Q: What is the target?

A: It is L-2-amino-thiazoline-4-carboxylic acid hydrolase from Eubacteriales, or possibly one domain of it. All structures and binding effects discussed here come from computation, and none is measured.

Q: The target sequence is: MPSVEKFKESLTQFQVEDNIIKSINSGYEELVSSSPKKQKAAYFKQAIDIMDDNIPLDKSREILEWNACCKGGAREKASIAFRNENKELSLEEKLKKITKVPNMGKPLLNKDGTITIHAVEYWDGDRFACACSNFNKLKRDYPVSKNYCFCCGGHFKYHYEIMLGLTLKVKEVISSPLDSEGKNSCVFLFEVV

The starting design, a 63-residue minibinder, is: NPFFDLFDDDDFFYFAMADYLEERAAEGDERASRYLRLFLEAAANGNKDKAKRILDAFDEEEQ

The two are predicted to dock like this:
């Protein structure tokens, strides 16, 4: 999930044009990570819509992946442990074992060598739900573009690169609860680079 | 790692909140550090319900 400050900095870092940056930040110039969730959600809704309209998808993906959170700590330690315990296994064997690791998603190796990741299947009792701290448990009446989910794609990419010992690319956000009113779960397509 | 022993796939929301809490604490957020300590204590005692309540309280204060 992006922090407000980190995301705003990344727009300059990835050389987004100044007029587009001004549009993204319009009405949210004073927004910070400690601001109320409702305001942060509205900001990221505005930001992703403007990015979709004005920035090539490959650049938007890079910006959102760079903003991926939760790459360190206990999850990283688990990813390193997986790598060390399973380094002798084939890619297909590693992916089968990942399915049994809690909260690391359910990967499927495709015939073309890409990997489909059923990343987040959180069911709230009524629908699939987003776990991102900018949107979780927030009542909202607007969809959010699934391209926002390249951030979560970057999170899973980071841990999968460690666990597999490979370089990956988030090729596509196949589905998201954010743009589907919770009808669809979080599914990514990874390319092995 | 107490997260992986305490939460399974049915608890994914709480697992994600614990990951987030840990990252905020690592970035120097003092409130997150306080909640992380309380959470880790509950997790070490195997008290799943208390651990969830601590994460819910952190999330509610984020709003």
């Amino acid at each position: 999930m992006p922090s407000v400050e980190k995301f705003k900095e990344s727009l300059t870092q990835f050389q987004v044009e100044d007029n587009i940056i001004k549009s993204i930040n319009s009405g949210y110039e004073e927004l910070v990570s400690s601001s109320p969730k409702k305001q942060k959600a509205a900001y990221f809704k505005q930001a992703i819509d403007i990015m979709d309209d004005n920035i090539p998808l490959d650049k938007s993906r890079e910006i959102l992946e760079w903003n991926a959170c939760c790459k360190g700590g206990a999850r990283e330690k688990a990813s390193i442990a997986f790598r060390n315990e399973n380094k002798e296994l084939s890619l297909e064997e590693k992916l089968k074992k990942i399915t049994k690791v809690p909260n690391m998603g359910k990967p499927l190796l495709n015939k073309d060598g890409t990997i489909t990741i059923h990343a987040v299947e959180y069911w709230d009792g009524d629908r699939f739900a987003c776990a991102c701290s900018n949107f979780n448990k927030l009542k909202r009446d607007y969809p959010v573009s699934k391209n926002y989910c390249f951030c979560c794609g970057g999170h899973f990419k980071y841990h999968y690169e460690i666990m597999l010992g490979l370089t990956l690319k988030v090729k596509e956000v196949i589905s998201s609860p954010l743009d589907s009113e919770g009808k669809n779960s979080c599914v990514f397509l990874f390319e092995v680079v | 790692n107490p997260f992986f022993d305490l939460f399974d796939d049915d608890d994914f929301f709480y697992f994600a909140m614990a990951d987030y809490l840990e990252e905020r604490a690592a970035e120097g957020d003092e409130r997150a550090s306080r909640y992380l300590r309380l959470f880790l204590e509950a997790a070490a005692n195997g008290n799943k319900d208390k651990a969830k309540r601590i994460l819910d309280a952190f999330d509610e204060e984020e709003q």

Where does it sit?

A: The site is made largely of target loops, including C69 to G73, P102 and N103, and A131 to L138. Target helices add K37, A74, R75, H155 and F156, and a strand adds V120. The binder meets it with its opening loop, its first helix and the end of its third. Each step is compared with the working design, the best one up to that point.

Q: Step 1 is E62L, in the binder's third helix, where the glutamate only grazes target S35, K37 and K40. What happens?

A: Predicted binding is stronger, and L62 joins the working design. The leucine just brushes target P36, K37 and S133. Farther away, binder F4 gains contact with target M104, and D8 gains a backbone hydrogen bond to target N103. The faint local contacts do not explain the gain.

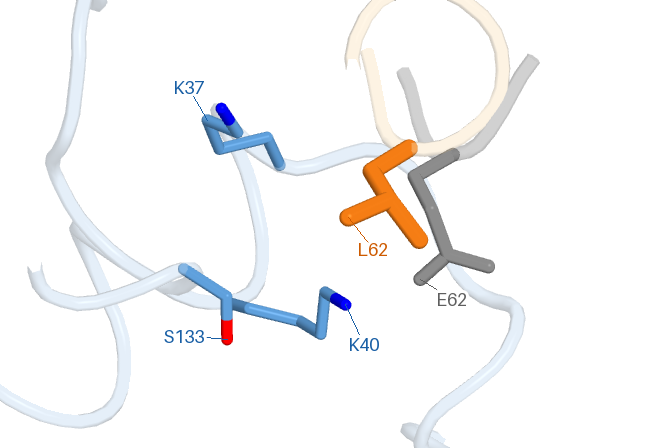
Binder replacement E62L near target K37, K40 and S133, with the old side chain gray, the new one orange and target residues blue. These views use one predicted model apiece and draw its polar contacts as dashes; the text goes by what most predictions agree on, which may be fewer bonds.

Q: Step 2 is D56Q. This third-helix aspartate forms a salt bridge with target K137.

A: The replacement is predicted to weaken binding, so D56 stays. No reliable bound arrangement emerges. Glutamine can form hydrogen bonds but has no charge, so losing the attraction to the lysine is a likely cause.

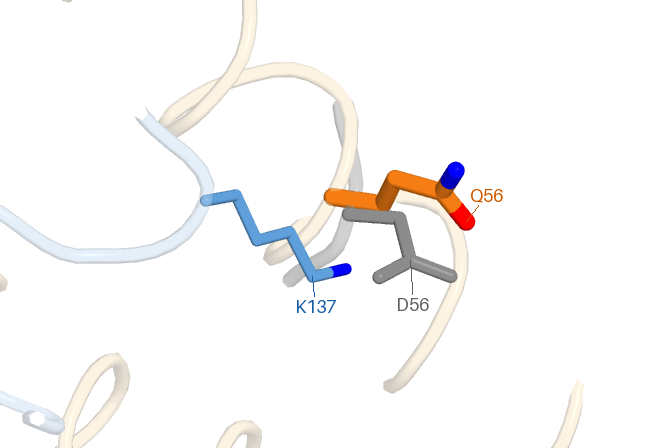
Binder replacement D56Q beside target K137.

Q: What about step 3, Y20R? The tyrosine, in the first helix, lies against target M1 and S133.

A: Predicted affinity falls sharply, and the working design keeps Y20. The binder's placement becomes uncertain. A flexible, charged arginine may be a poor substitute for the flat ring, particularly at a site already rich in lysines.

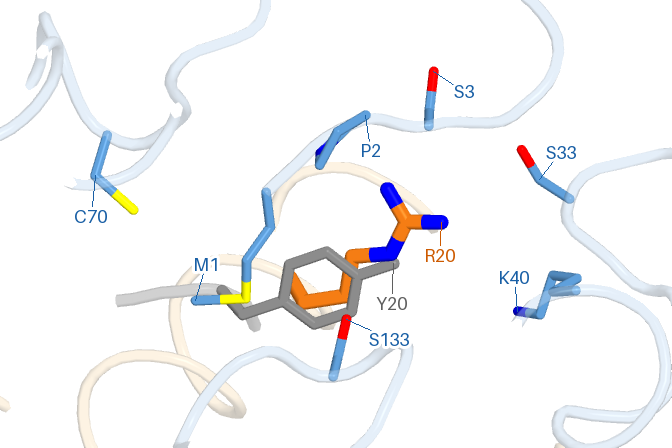
Binder replacement Y20R among target M1, S33, K40, C70 and S133.

Q: Step 4 pairs D9S with E22I. D9, in the opening loop, hydrogen-bonds to the backbone of target N103. E22, in the first helix, touches target G73 and hydrogen-bonds to the backbone of A74.

A: Predicted binding is reduced, and neither is kept. There is no trustworthy model of the complex. Isoleucine's side chain cannot hydrogen-bond, and serine is shorter than aspartate and uncharged, so either could be responsible.

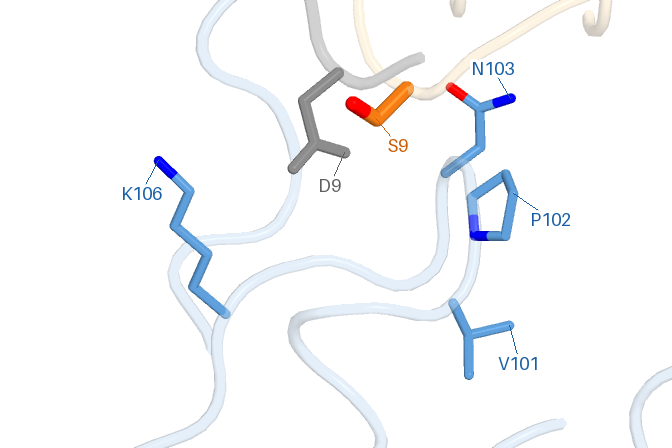
Binder replacement D9S near target V101, P102, N103 and K106.

Q: Step 5 combines N1F, D8E, F13H and L62K. N1 hydrogen-bonds to the backbone of target A74, and D8 has its backbone bond to target N103. F13, in the first helix, rests against target Y122, N136 and K137, while L62 brushes target P36, K37 and S133.

A: The set is predicted to be very harmful and is dropped. The binder has no clear position on the target. Histidine offers a smaller, more polar ring, and K62 could repel target K37, but the four effects cannot be separated.

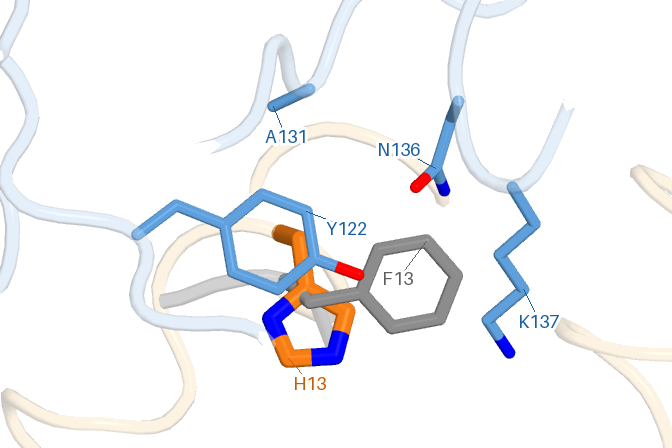
Binder replacement F13H near target Y122, A131, N136 and K137.

Q: Step 6 is F12P, near the start of the first helix. The phenylalanine contacts target N103, V120 and A131.

A: Predicted affinity rises, and the working design takes P12. The proline sits against target V120 and Y122, and binder F15 picks up target P102. Proline is often tolerated in a helix's first turn, where its missing backbone NH costs little. It may steady that turn while supplying a compact nonpolar surface.

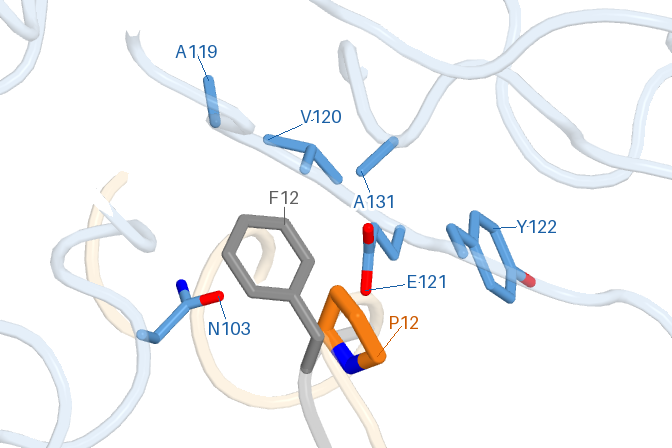
Binder replacement F12P near target N103, V120, Y122 and A131.

Q: Step 7 is F15L, in the same helix, where the ring touches target P102 and N103.

A: Predicted binding is essentially unchanged, so F15 remains. Leucine reaches the same residues, and binder Q63 gains a hydrogen bond with target K37, backbone to backbone. This spot seems to accept nonpolar bulk without needing an aromatic ring.

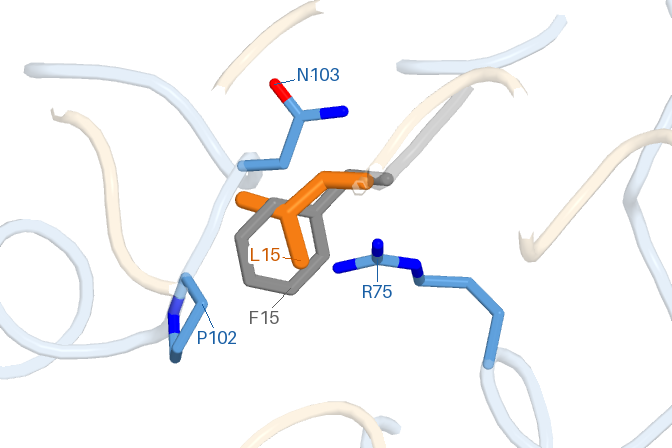
Binder replacement F15L near target R75, P102 and N103.

Q: Step 8 makes A16F and D19E, both in the first helix. A16 hardly reaches target A131. D19 touches target C70 and forms a salt bridge with R75.

A: Together they are predicted to strengthen binding, and both are adopted. F16 nestles against target V120, A131 and F156. E19 keeps the salt bridge and lies along both target C70 and R75, although binder F15 loses target P102. The ring plausibly fills a hydrophobic space that alanine leaves open, while glutamate adds reach at the same charge. Neither can be credited alone.

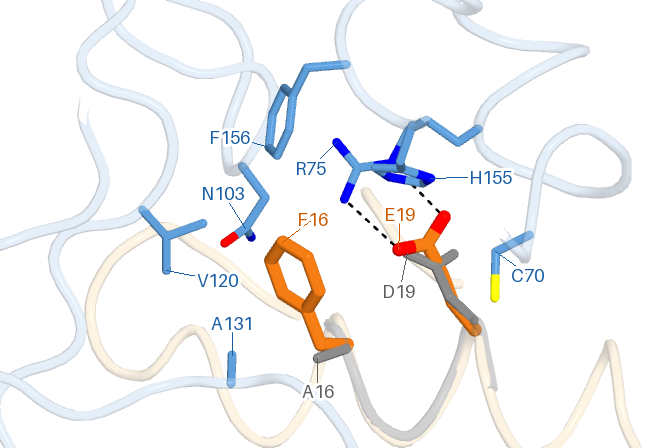
Binder replacements A16F and D19E near target C70, R75, V120, A131, H155 and F156.

Q: Step 9 is D8A, at the loop residue with the backbone hydrogen bond to target N103.

A: It is predicted to be harmless but no real gain, so D8 stays. Alanine touches target P102 instead, and binder D11 meets target Y122. Binder N1 and D9 lose their hydrogen bonds to the backbones of target A74 and N103. The loop apparently can trade one set of contacts for another.

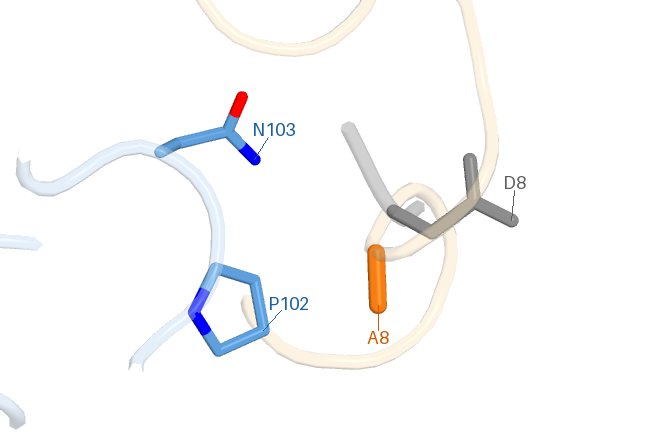
Binder replacement D8A beside target P102 and N103.

Q: Step 10 changes the opening loop with P2T, F3W, F4V and D10A. P2 and D10 have no consistent contact with the target. F3 touches target A74, and F4 spreads across target R75, A78, V101 and M104.

A: Predicted binding is improved, and all four enter the working design. W3 and V4 lie against target A74, T2 skims it, and A10 stays clear of the target. Binder E19 gains a hydrogen bond to target H155, while N1 loses its bond to target A74. The contacts give no simple explanation, since V4 covers less than F4 does. A better-seated loop is possible, but no single replacement is isolated.

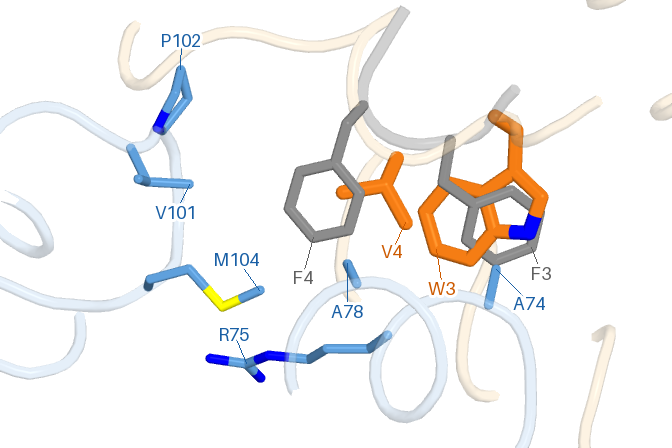
Binder replacements F4V and F3W near target A74, R75, A78, V101 and M104.

Q: Step 11 is E23Q. This first-helix glutamate touches target C69 and C70 and hydrogen-bonds to the backbone of C70.

A: Predicted affinity holds about level, and E23 is retained. Glutamine keeps the hydrogen bond and the contact with target C70, though not with C69. A backbone partner does not require a charged group, which may be why the amide serves.

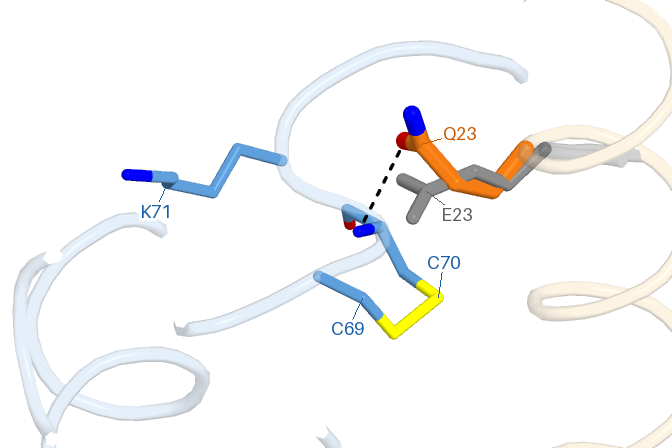
Binder replacement E23Q beside target C69, C70 and K71.

Q: Step 12 brings V4P, F15P, F16I and D59Y. V4 touches target A74, F15 touches target R75 and N103, and F16 contacts target V120, A131 and F156. D59, in the third helix, forms a salt bridge with target K37.

A: Predicted binding is much weaker, and the set is discarded. The prediction settles on no dependable complex. Proline at 15 lies deeper in the helix than P12 and could distort it. Isoleucine offers less reach than F16, and tyrosine cannot form the salt bridge. Any of these might contribute.

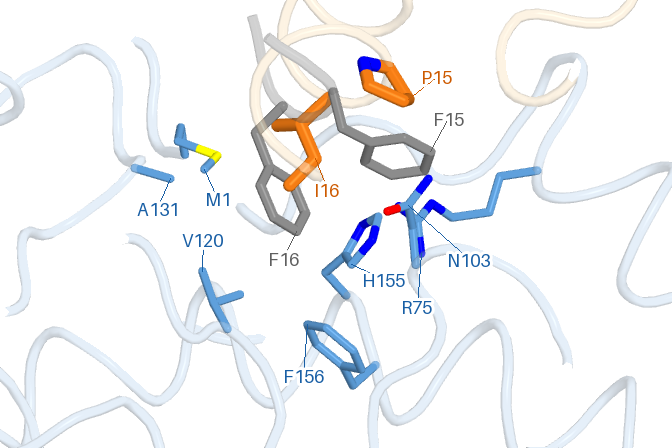
Binder replacements F16I and F15P near target R75, N103, V120, A131 and F156.

Q: Step 13 is W3F, E23D, D56E and D59F. W3 touches target A74, and E23 has its contacts with target C69 and C70, including the hydrogen bond. D56 and D59 form salt bridges with target K137 and K37, respectively.

A: Predicted affinity drops steeply, leaving the working design as it is. F3 still touches target A74, and D23 still bonds to target C70. However, E56 makes no lasting contact and F59 only grazes target S133. Binder D8, D9 and P12 also lose links to target N103, P102 and V120, respectively. The vanished salt bridges are plausible causes, though not isolated ones. E56 shows that keeping a charge need not keep its pairing.

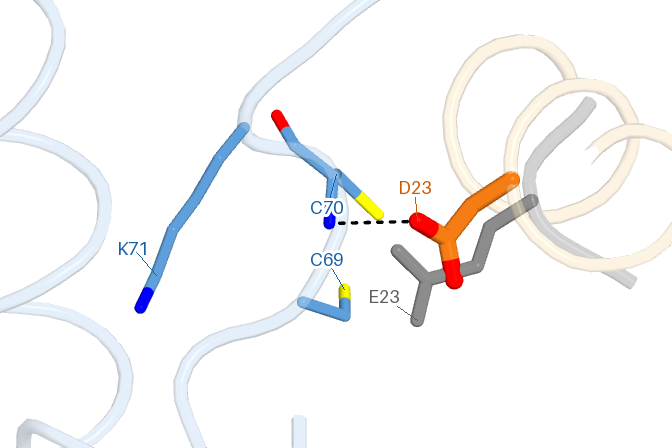
Binder replacement E23D beside target C69, C70 and K71.

Q: Step 14 pairs D8A with L36F. D8 has its backbone bond to target N103, and L36, in the second helix, makes no regular contact with the target.

A: Predicted binding stays much the same, and neither is adopted. F36 remains off the interface. Binder A8, V4 and F15 touch target P102, and D11 meets target Y122. Binder D9 loses target P102 and its bond to N103, and E19 loses its bond to target H155. Those bonds therefore look dispensable when other contacts form.

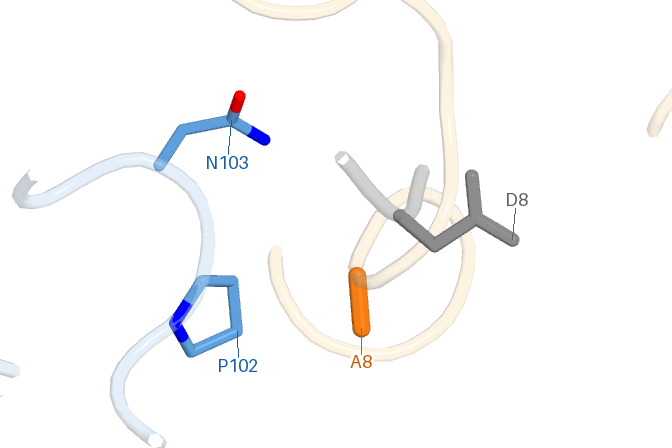
Binder replacement D8A with target P102 and N103.

Q: Step 15 combines D9S, P12A, F13Y and E23I. D9 touches target P102 and bonds to the backbone of N103. P12 contacts target V120 and Y122, and F13 contacts target Y122, N136 and K137. E23 touches target C69 and C70 and bonds to the latter's backbone.

A: These are predicted to weaken binding greatly, and none is kept. S9 only skims target P102 and N103, and A12 holds target Y122 but loses V120. Y13 keeps its predecessor's partners, while I23 touches target C70 without a hydrogen bond. Several losses may add up, with no one cause established.

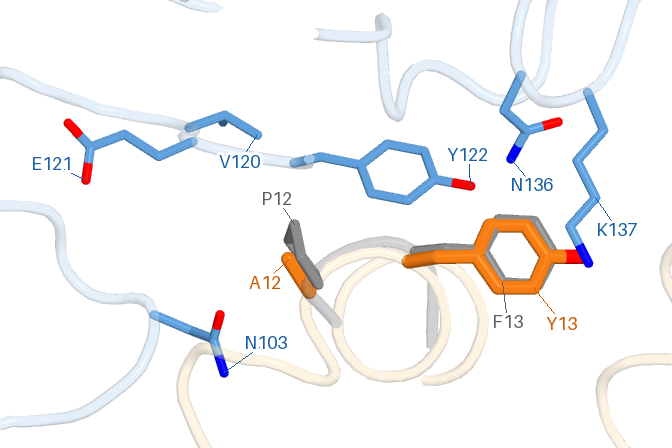
Binder replacements F13Y and P12A near target N103, V120, Y122, N136 and K137.

Q: Which design comes out best?

A: The one from step 10, carrying P2T, F3W, F4V, D10A, F12P, A16F, D19E and E62L. Its predicted binding is far stronger than the starting design's, and its interface is modelled with confidence.

Its sequence is: NTWVDLFDDADPFYFFMAEYLEERAAEGDERASRYLRLFLEAAANGNKDKAKRILDAFDEELQ

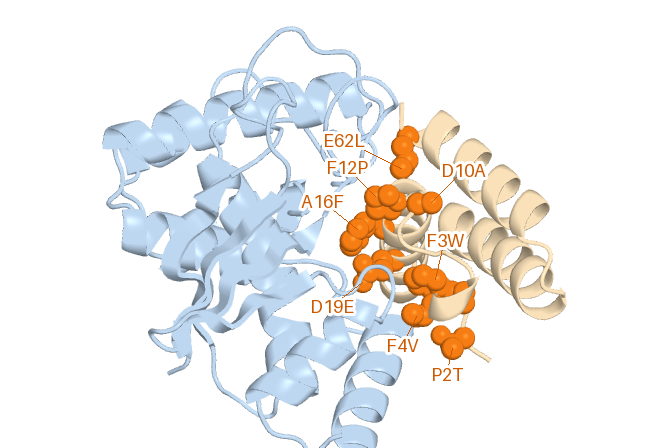
The whole final complex, with the target pale blue, the binder pale orange and the side chains that differ from the start as orange spheres.

Q: What does this target want from a binder?

A: The predictions favor a first helix with a nonpolar face: compact P12 against target V120 and Y122, F13 against target Y122 and K137, and F16 against target V120, A131 and F156. Binder position 15 takes phenylalanine or leucine, and tyrosine suits position 20, beside target S133.

Around that face, they favor acids opposite the target's basic residues, with binder E19 at R75, D56 at K137 and D59 at K37. Of these, only D56 is tested alone. Binder E22 and E23 hydrogen-bond to the target backbone, and glutamine also serves at 23. The opening loop is more adaptable, with W3 and V4 beside target A74.

The clearest things to avoid are arginine at binder position 20 and glutamine at 56. On the weaker evidence of combined replacements, the predictions also discourage proline at 15, aromatic residues at 59, and isoleucine at 22 or 23, where it removes a hydrogen-bonding side chain.